# Tuning a minibinder against a Streptococcus YbjN domain-containing protein

The target was a YbjN domain-containing protein from Streptococcus.

Target sequence: MEELEKLNQDFQQLLVQNDFPMKVSFNDNQWLYQGKLEISDYHILDFAISFRKIGMLEGAICQIIFNNVGFCKSYEKRGEWLEFLNQLNVEMGLYYYLGLENDGRIFARHITKVHHDVQMIYDLLNEGANVMVYVIEQMEEKFGPIVSF

Starting binder: MDRETWMAFYNNATEETEQLALRLYEEYAALAARSSDPRDRAFYLREANNYKFLYGFIKFLRRRREEGPGKYGAIFYPGLSDEELREYRRRR

Structure prediction before any mutation:
């Protein structure tokens, strides 16, 4: 508890230092940070960062997630989408993986253990935004424009 | 690929690093193709796949720097509501 509070305080201070205020809340022993990432006039991602304690282990679990990265509208194309996403996941192999939900929505997620290095989390978020733009361009090249849903 | 290597490419997107990523992809792919040890092959294939991605990503970063973002940006609006975001975008 004290360790998670310190981590959250450090992250909040980092956000202030970078003039990057995020909407923050605390529920279920978890700190949750939320914001928006504009890709285009018609495509805005929700993103979130969470920190939660993992039992008695040192550090916390941190999740960074980008929602609404893409959308598979057609059940018929689901196999094609899964092959495409799998290839990207194999090649990216580093920090974010892409998932296709049952309703066709595509998200990107990174999960890591963090002890004290909140700067790494902030860096991963910023790098992730550029990766999402690149991935979205590839999605649209293969499957056509991603429209609002 | 480790974090230090990724950061070296990410922070230095140039023609040189783009071509280096391509060469490393090709070298690791070749090493994988001729390796008989399954552990070595798995490692080389992983590295090859990572450098293949990095090659395309560095090209993308260079294009955006040189030609502008084109159709897509990556603009954070941390903490804004939907209404606040609409107002902010109107003014820019």
């Amino acid at each position: 508890m004290e360790e998670l509070e310190k981590l959250n305080q450090d992250f909040q201070q980092l956000l202030v230092q970078n003039d990057f205020p995020m909407k923050v809340s605390f529920n279920d022993n978890q700190w949750l940070y939320q914001g928006k990432l504009e890709i285009s006039d018609y495509h805005i991602l929700d993103f979130a960062i969470s920190f939660r304690k993992i039992g008695m282990l040192e550090g916390a679990i941190c999740q960074i997630i980008f929602n609404n990265v893409g959308f598979c509208k057609s059940y018929e194309k689901r196999g094609e989408w899964l092959e495409f996403l799998n290839q990207l996941n194999v090649e990216m192999g580093l920090y974010y993986y892409l998932g296709l939900e049952n309703d066709g929505r595509i998200f990107a997620r990174h999960i890591t253990k963090v002890h004290h290095d909140v700067q790494m989390i902030y860096d991963l978020l910023n790098e992730g935004a550029n990766v999402m733009v690149y991935v979205i361009e590839q999605m649209e090249e293969k499957f056509g424009p991603i429209v609002s849903f | 690929m480790d974090r230090e290597t990724w950061m070296a490419f990410y922070n230095n997107a140039t023609e040189e690093t783009e071509q280096l990523a391509l060469r490393l992809y090709e070298e690791y792919a070749a090493l994988a193709a001729r390796s008989s040890d399954p552990r070595d092959r798995a490692f080389y294939l992983r590295e090859a796949n990572n450098y293949k991605f990095l090659y395309g990503f560095i090209k993308f970063l260079r294009r955006r720097r040189e030609e502008g973002p084109g159709k897509y940006g990556a603009i954070f609006y941390p903490g804004l509501s939907d209404e606040e975001l609409r107002e902010y975008r109107r003014r820019r």

All structures and binding changes here came from a model's prediction of each variant's interface, and none was measured.

## 1. F57L and I75R

After the binder substitutions F57L and I75R, the predicted interface was about as stable as before. In helix 3, L57 kept the phenylalanine's contacts with target V131 and Y134 but lost N130. Strand position 75 still hydrogen-bonded to target E38 through the backbone, which many side chains allow. The starting binder remained the working design.

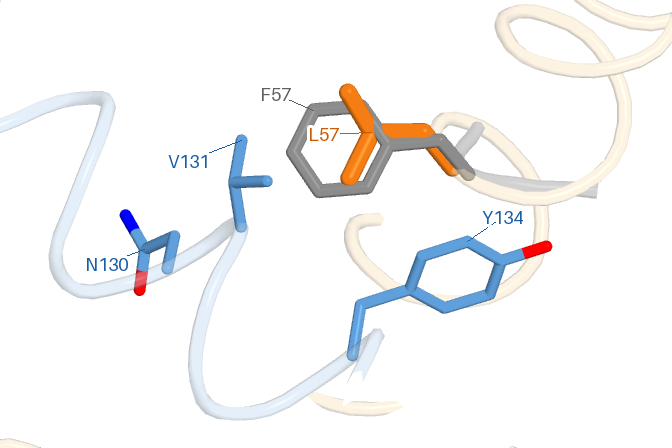
F57L beside target N130, V131 and Y134, with the old side chain gray, the new one orange and target residues blue. Each close-up shows one of several predicted models, with close polar atoms joined by dashes; the text goes by what most predictions agree on, which may be fewer bonds.

## 2. K52Y and F76W

All told, the K52Y/F76W variant was predicted to bind more weakly. Tyrosine gave up K52's salt bridge to target E91 and found no lasting partner. W76 stayed in the hydrophobic patch around target F20, L37 and F47, gaining F66 and losing N126. Either the lost charge or the larger ring could have been responsible.

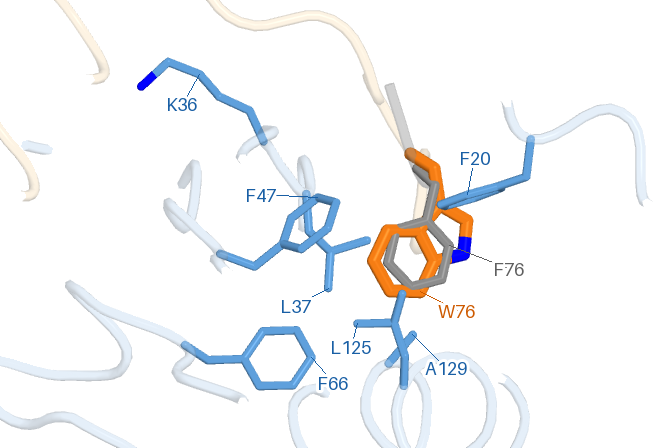
F76W among target F20, L37, F47, F66, L125 and A129.

## 3. F57W and I75L

With F57W and I75L on the binder, predicted affinity fell far below that of the working design. L75 kept the backbone bond. W57 held on to target Y134 but traded N130 and V131 for L94, while binder R3 in helix 1 lost its salt bridge to target E127. The bulky indole may have disturbed how the neighbouring helix sat.

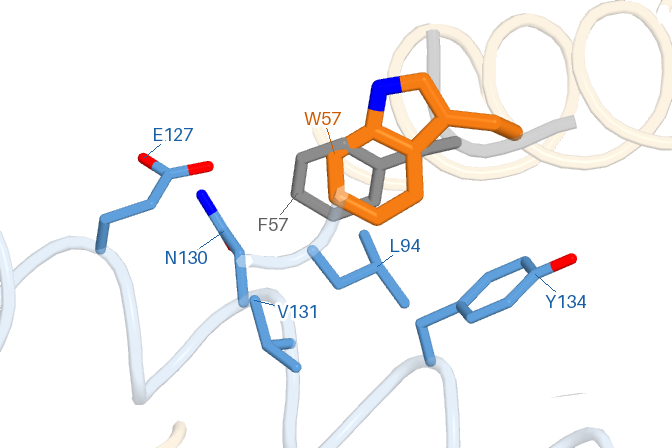
F57W with target L94, E127, N130, V131 and Y134.

## 4. N50D and R63W

There was reason to expect that N50D with R63W made binding much weaker, as the binder could no longer be placed reliably. Originally, N50 hydrogen-bonded to the backbone of target E91, and R63 paired with target E137. Both helix 3 substitutions made the binder more negative opposite glutamates, a plausible mismatch, though their effects could not be separated.

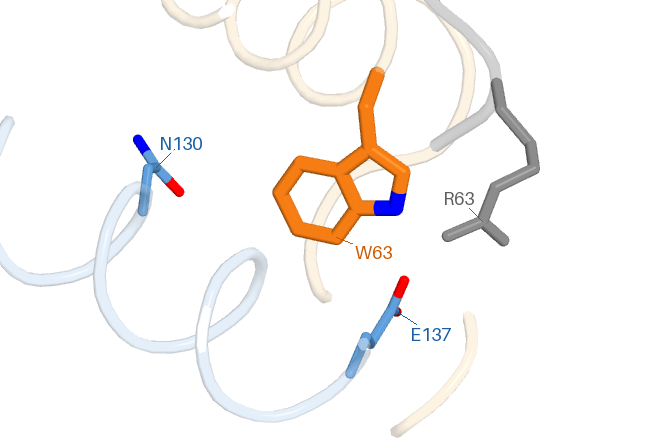
R63W near target N130 and E137, with the variant laid onto the earlier design's pose.

## 5. R64Y

After R64Y, the modelled interface was far less stable, with no trustworthy binding arrangement. R64, in helix 3, had only grazed target V133 and E137, so its contacts did not explain so large a drop. Its positive charge may have helped near this acidic surface.

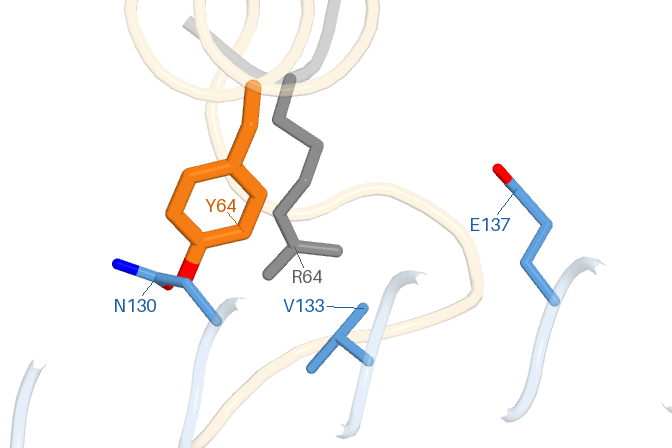
R64Y beside target N130, V133 and E137.

## 6. G56E and F57M

Overall, the G56E/F57M variant bound more weakly in the prediction. M57 kept the phenylalanine's partners, and E56 rested against target Y134, which glycine had hardly reached. However, binder N50 lost its hydrogen bond to target E91, and binder F60 lost contact with target E137. Adding a side chain at 56 may have nudged helix 3, but neither substitution was tried alone.

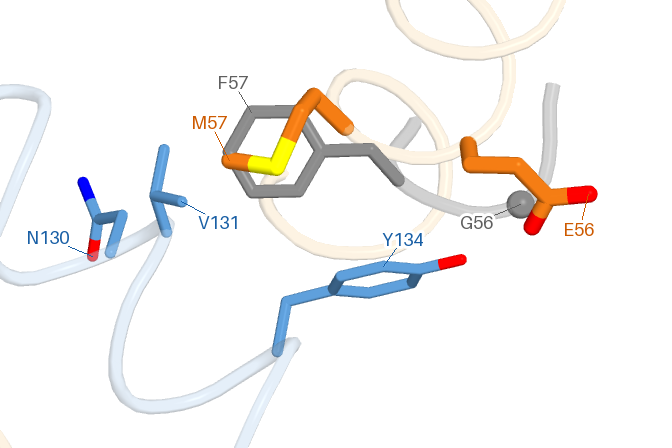
G56E and F57M with target N130, V131 and Y134.

## 7. F57L

With F57L alone, computed affinity roughly matched that of the working design, still the starting binder. Leucine again touched target V131 and Y134 without N130, suggesting that an aromatic ring was optional here. The similar result in variant 1 also implied that I75R had mattered little.

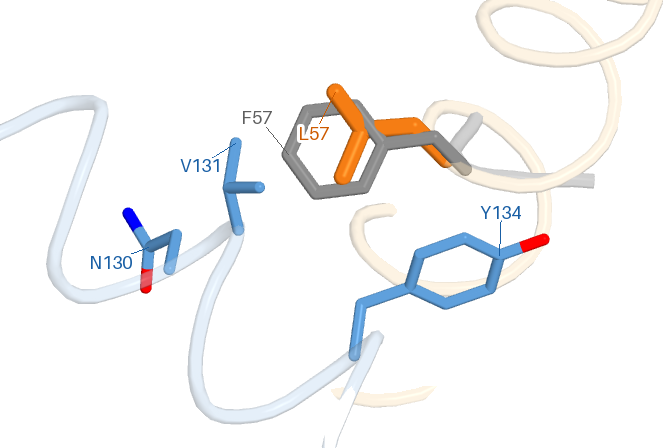
F57L against target N130, V131 and Y134.

## 8. F53R

F53R was expected to make binding much weaker, and no dependable complex emerged. From helix 3, F53 had nestled against target E91, M92 and Y134. Although arginine can pair with glutamate, this site seemed to need a nonpolar face against the methionine and tyrosine.

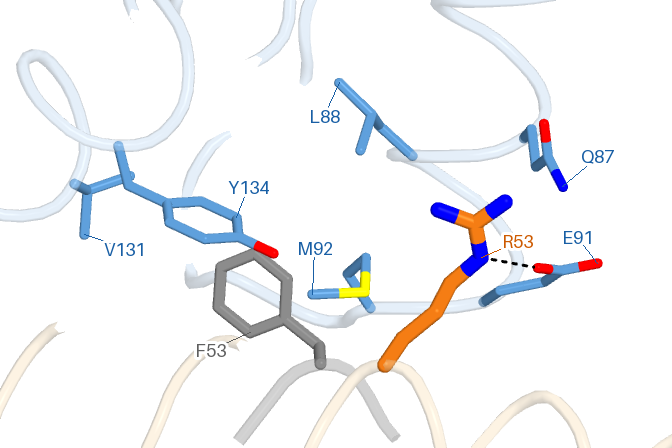
F53R among target Q87, L88, E91, M92, V131 and Y134.

## 9. F57W and L80M

Following F57W and L80M, the predicted interface was less stable. Loop position 80 still only skimmed target K36, and this time W57 kept the phenylalanine's partners. Yet, as in variant 3, binder R3 lost target L124 and E127, and binder W6 lost target Y95. The repeated losses suggested that tryptophan at 57 unsettled helix 1.

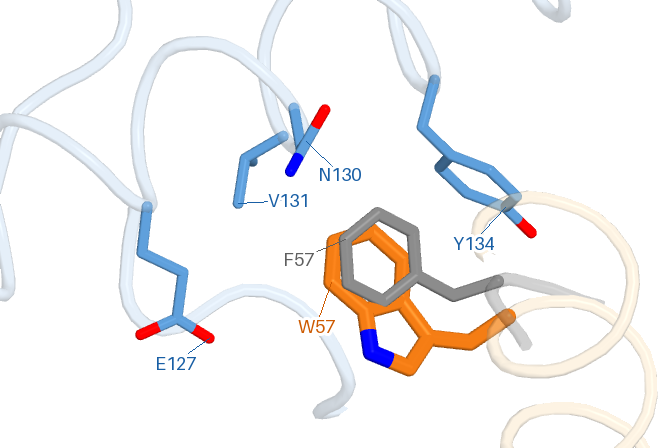
F57W near target E127, N130, V131 and Y134.

## 10. M7Q and I75T

All told, the M7Q/I75T variant was predicted to bind more strongly, and it became the working design. In helix 1, M7 had scarcely met target E127, whereas the glutamine amide hydrogen-bonded to target D123 and E127. T75 kept the backbone bond to target E38. A hydrogen-bond donor facing carboxylates was a plausible explanation, but threonine also suits strands, and neither substitution was isolated.

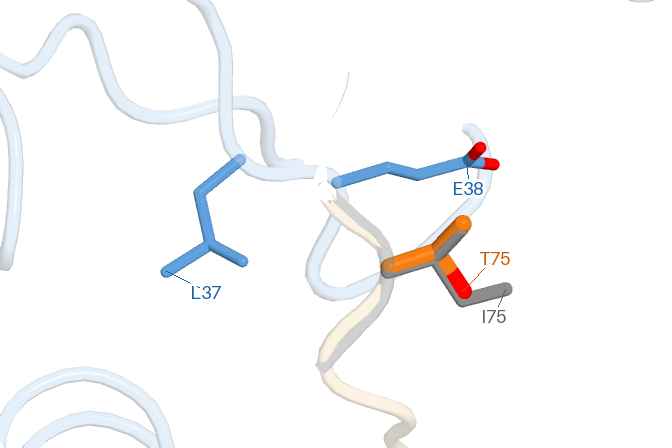
I75T alongside target L37 and E38.

## 11. R63Y

With R63Y on the binder, predicted affinity dropped sharply relative to the new working design, and the binder's placement became uncertain. Tyrosine could not replace the salt bridge to target E137. As in variant 4, an aromatic residue here accompanied a large loss, pointing to a need for the charge pair.

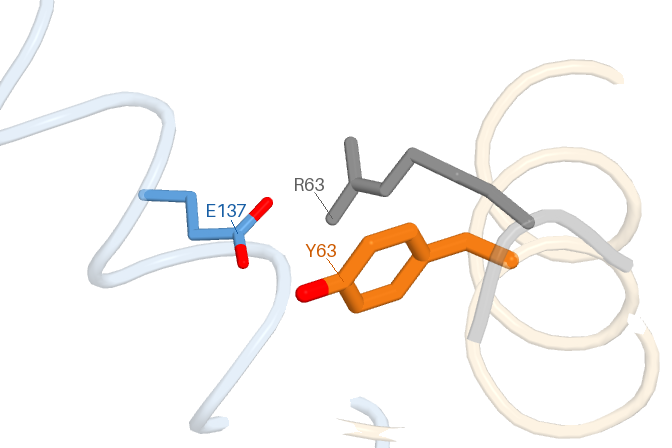
R63Y near target E137, with the variant superimposed on the earlier design's pose.

## 12. A74M

There was reason to expect that A74M made binding stronger. This loop alanine, just before the binder's strand, had only brushed the target. Methionine reached target L37, A129, N130 and V133, its flexible, nonpolar side chain apparently filling space between a target strand and helix. A74M joined M7Q and I75T in the working design.

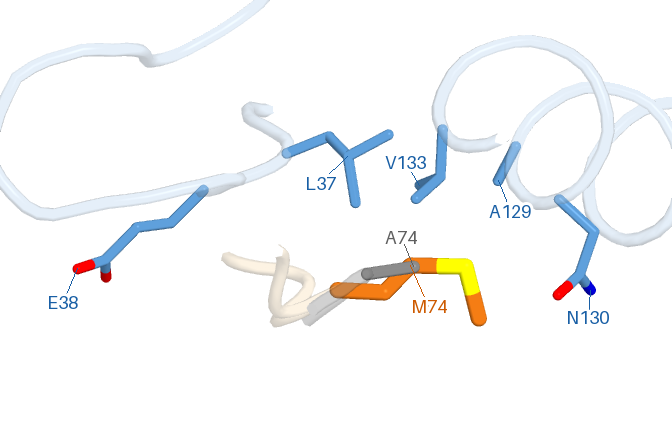
A74M among target L37, E38, A129, N130 and V133.

## 13. F60Q

After F60Q in helix 3, the modelled interface was less stable. Glutamine kept the contacts with target V133, Y134 and E137, and even added hydrogen bonds to E137 and the V133 backbone. Nearby, binder L61 lost target N130. The new bonds probably did not repay the loss of the ring's broad hydrophobic surface.

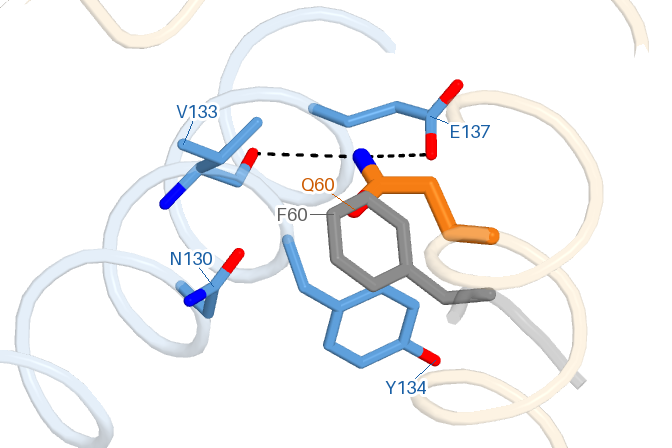
F60Q beside target N130, V133, Y134 and E137.

## 14. W6A and K52R

On balance, the W6A/K52R variant was computed to bind more weakly. A6 still touched target Y95 but lacked the tryptophan's contact with V131 and hydrogen bond to E127. R52 preserved the salt bridge to target E91, though not the packing. Removing the indole looked the likelier cause, but the pair left that unproven.

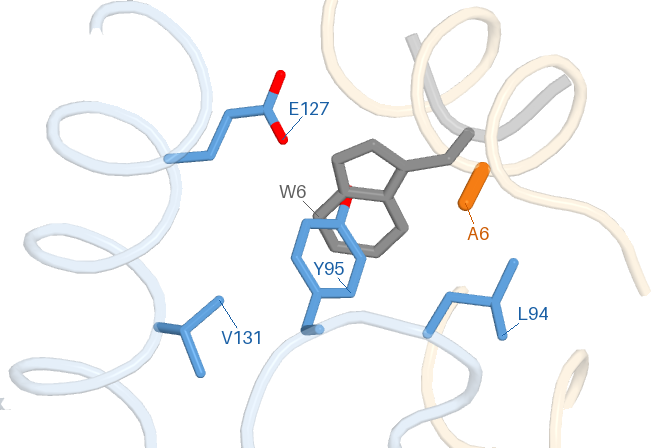
W6A with target L94, Y95, E127 and V131.

## 15. L85Q

With L85Q in helix 4, predicted affinity stayed about level with the working design. Glutamine lay against target K36 as leucine had, suggesting that this contact tolerated a polar side chain. The substitution was not carried forward.

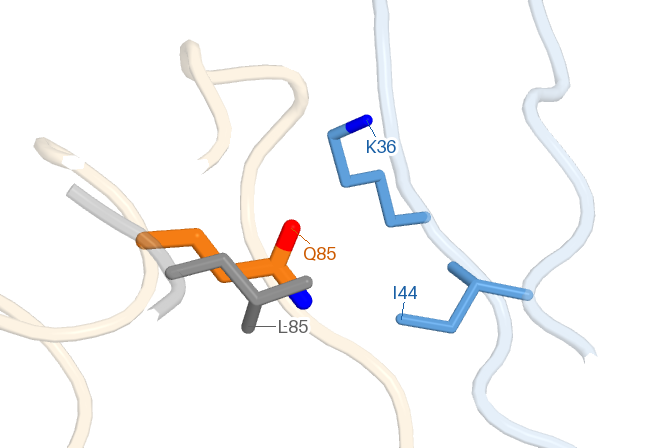
L85Q near target K36 and I44.

## 16. M74A and L80E

M74A with L80E was expected to make binding weaker. Alanine kept target A129 but no longer packed against L37, N130 or V133, and E80 lost the leucine's faint contact with target K36. This agreed with the benefit of methionine in variant 12, although L80E may also have contributed.

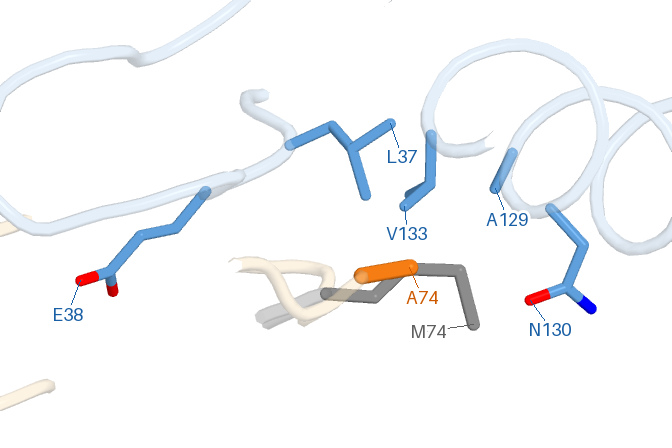
M74A among target L37, E38, A129, N130 and V133.

## What the target wants from a binder

The best design was variant 12, carrying M7Q, A74M and I75T. Its interface was confidently modelled, and its predicted binding was far better than the starting binder's.

Final sequence: MDRETWQAFYNNATEETEQLALRLYEEYAALAARSSDPRDRAFYLREANNYKFLYGFIKFLRRRREEGPGKYGMTFYPGLSDEELREYRRRR

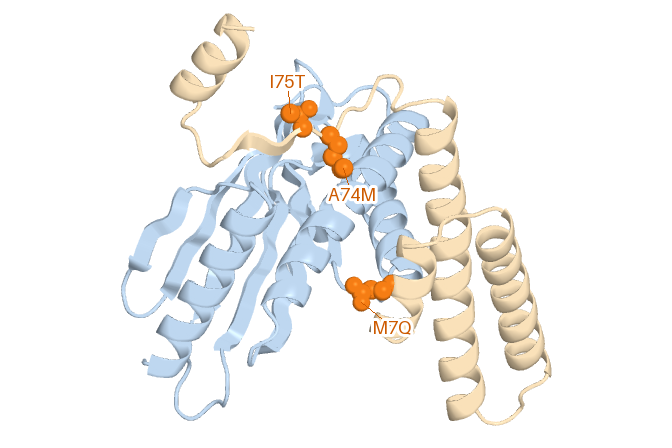
The whole final complex, with the target pale blue, the binder pale orange and side chains that differ from the start as orange spheres.

The predictions favored nonpolar packing around target Y134, with phenylalanine at binder positions 53 and 60 and phenylalanine or leucine at 57. Methionine at 74, reaching target L37 and V133, was the only gain traceable to a single substitution. The best design also kept W6 against target Y95 and V131, and F76 against target F20, L37 and F47.

Opposite the target's acidic residues, the predictions favored positive charges and hydrogen-bond donors: binder R63 and R64 near target E137, binder K52 at target E91, and binder R3 and Q7 at target E127. Binder position 75, which bonded through its backbone, and position 85 appeared more forgiving.

They disfavored arginine at 53, glutamine at 60 and tyrosine at 63 or 64. On the less certain evidence of paired substitutions, they also argued against tryptophan at 57 and alanine at 6.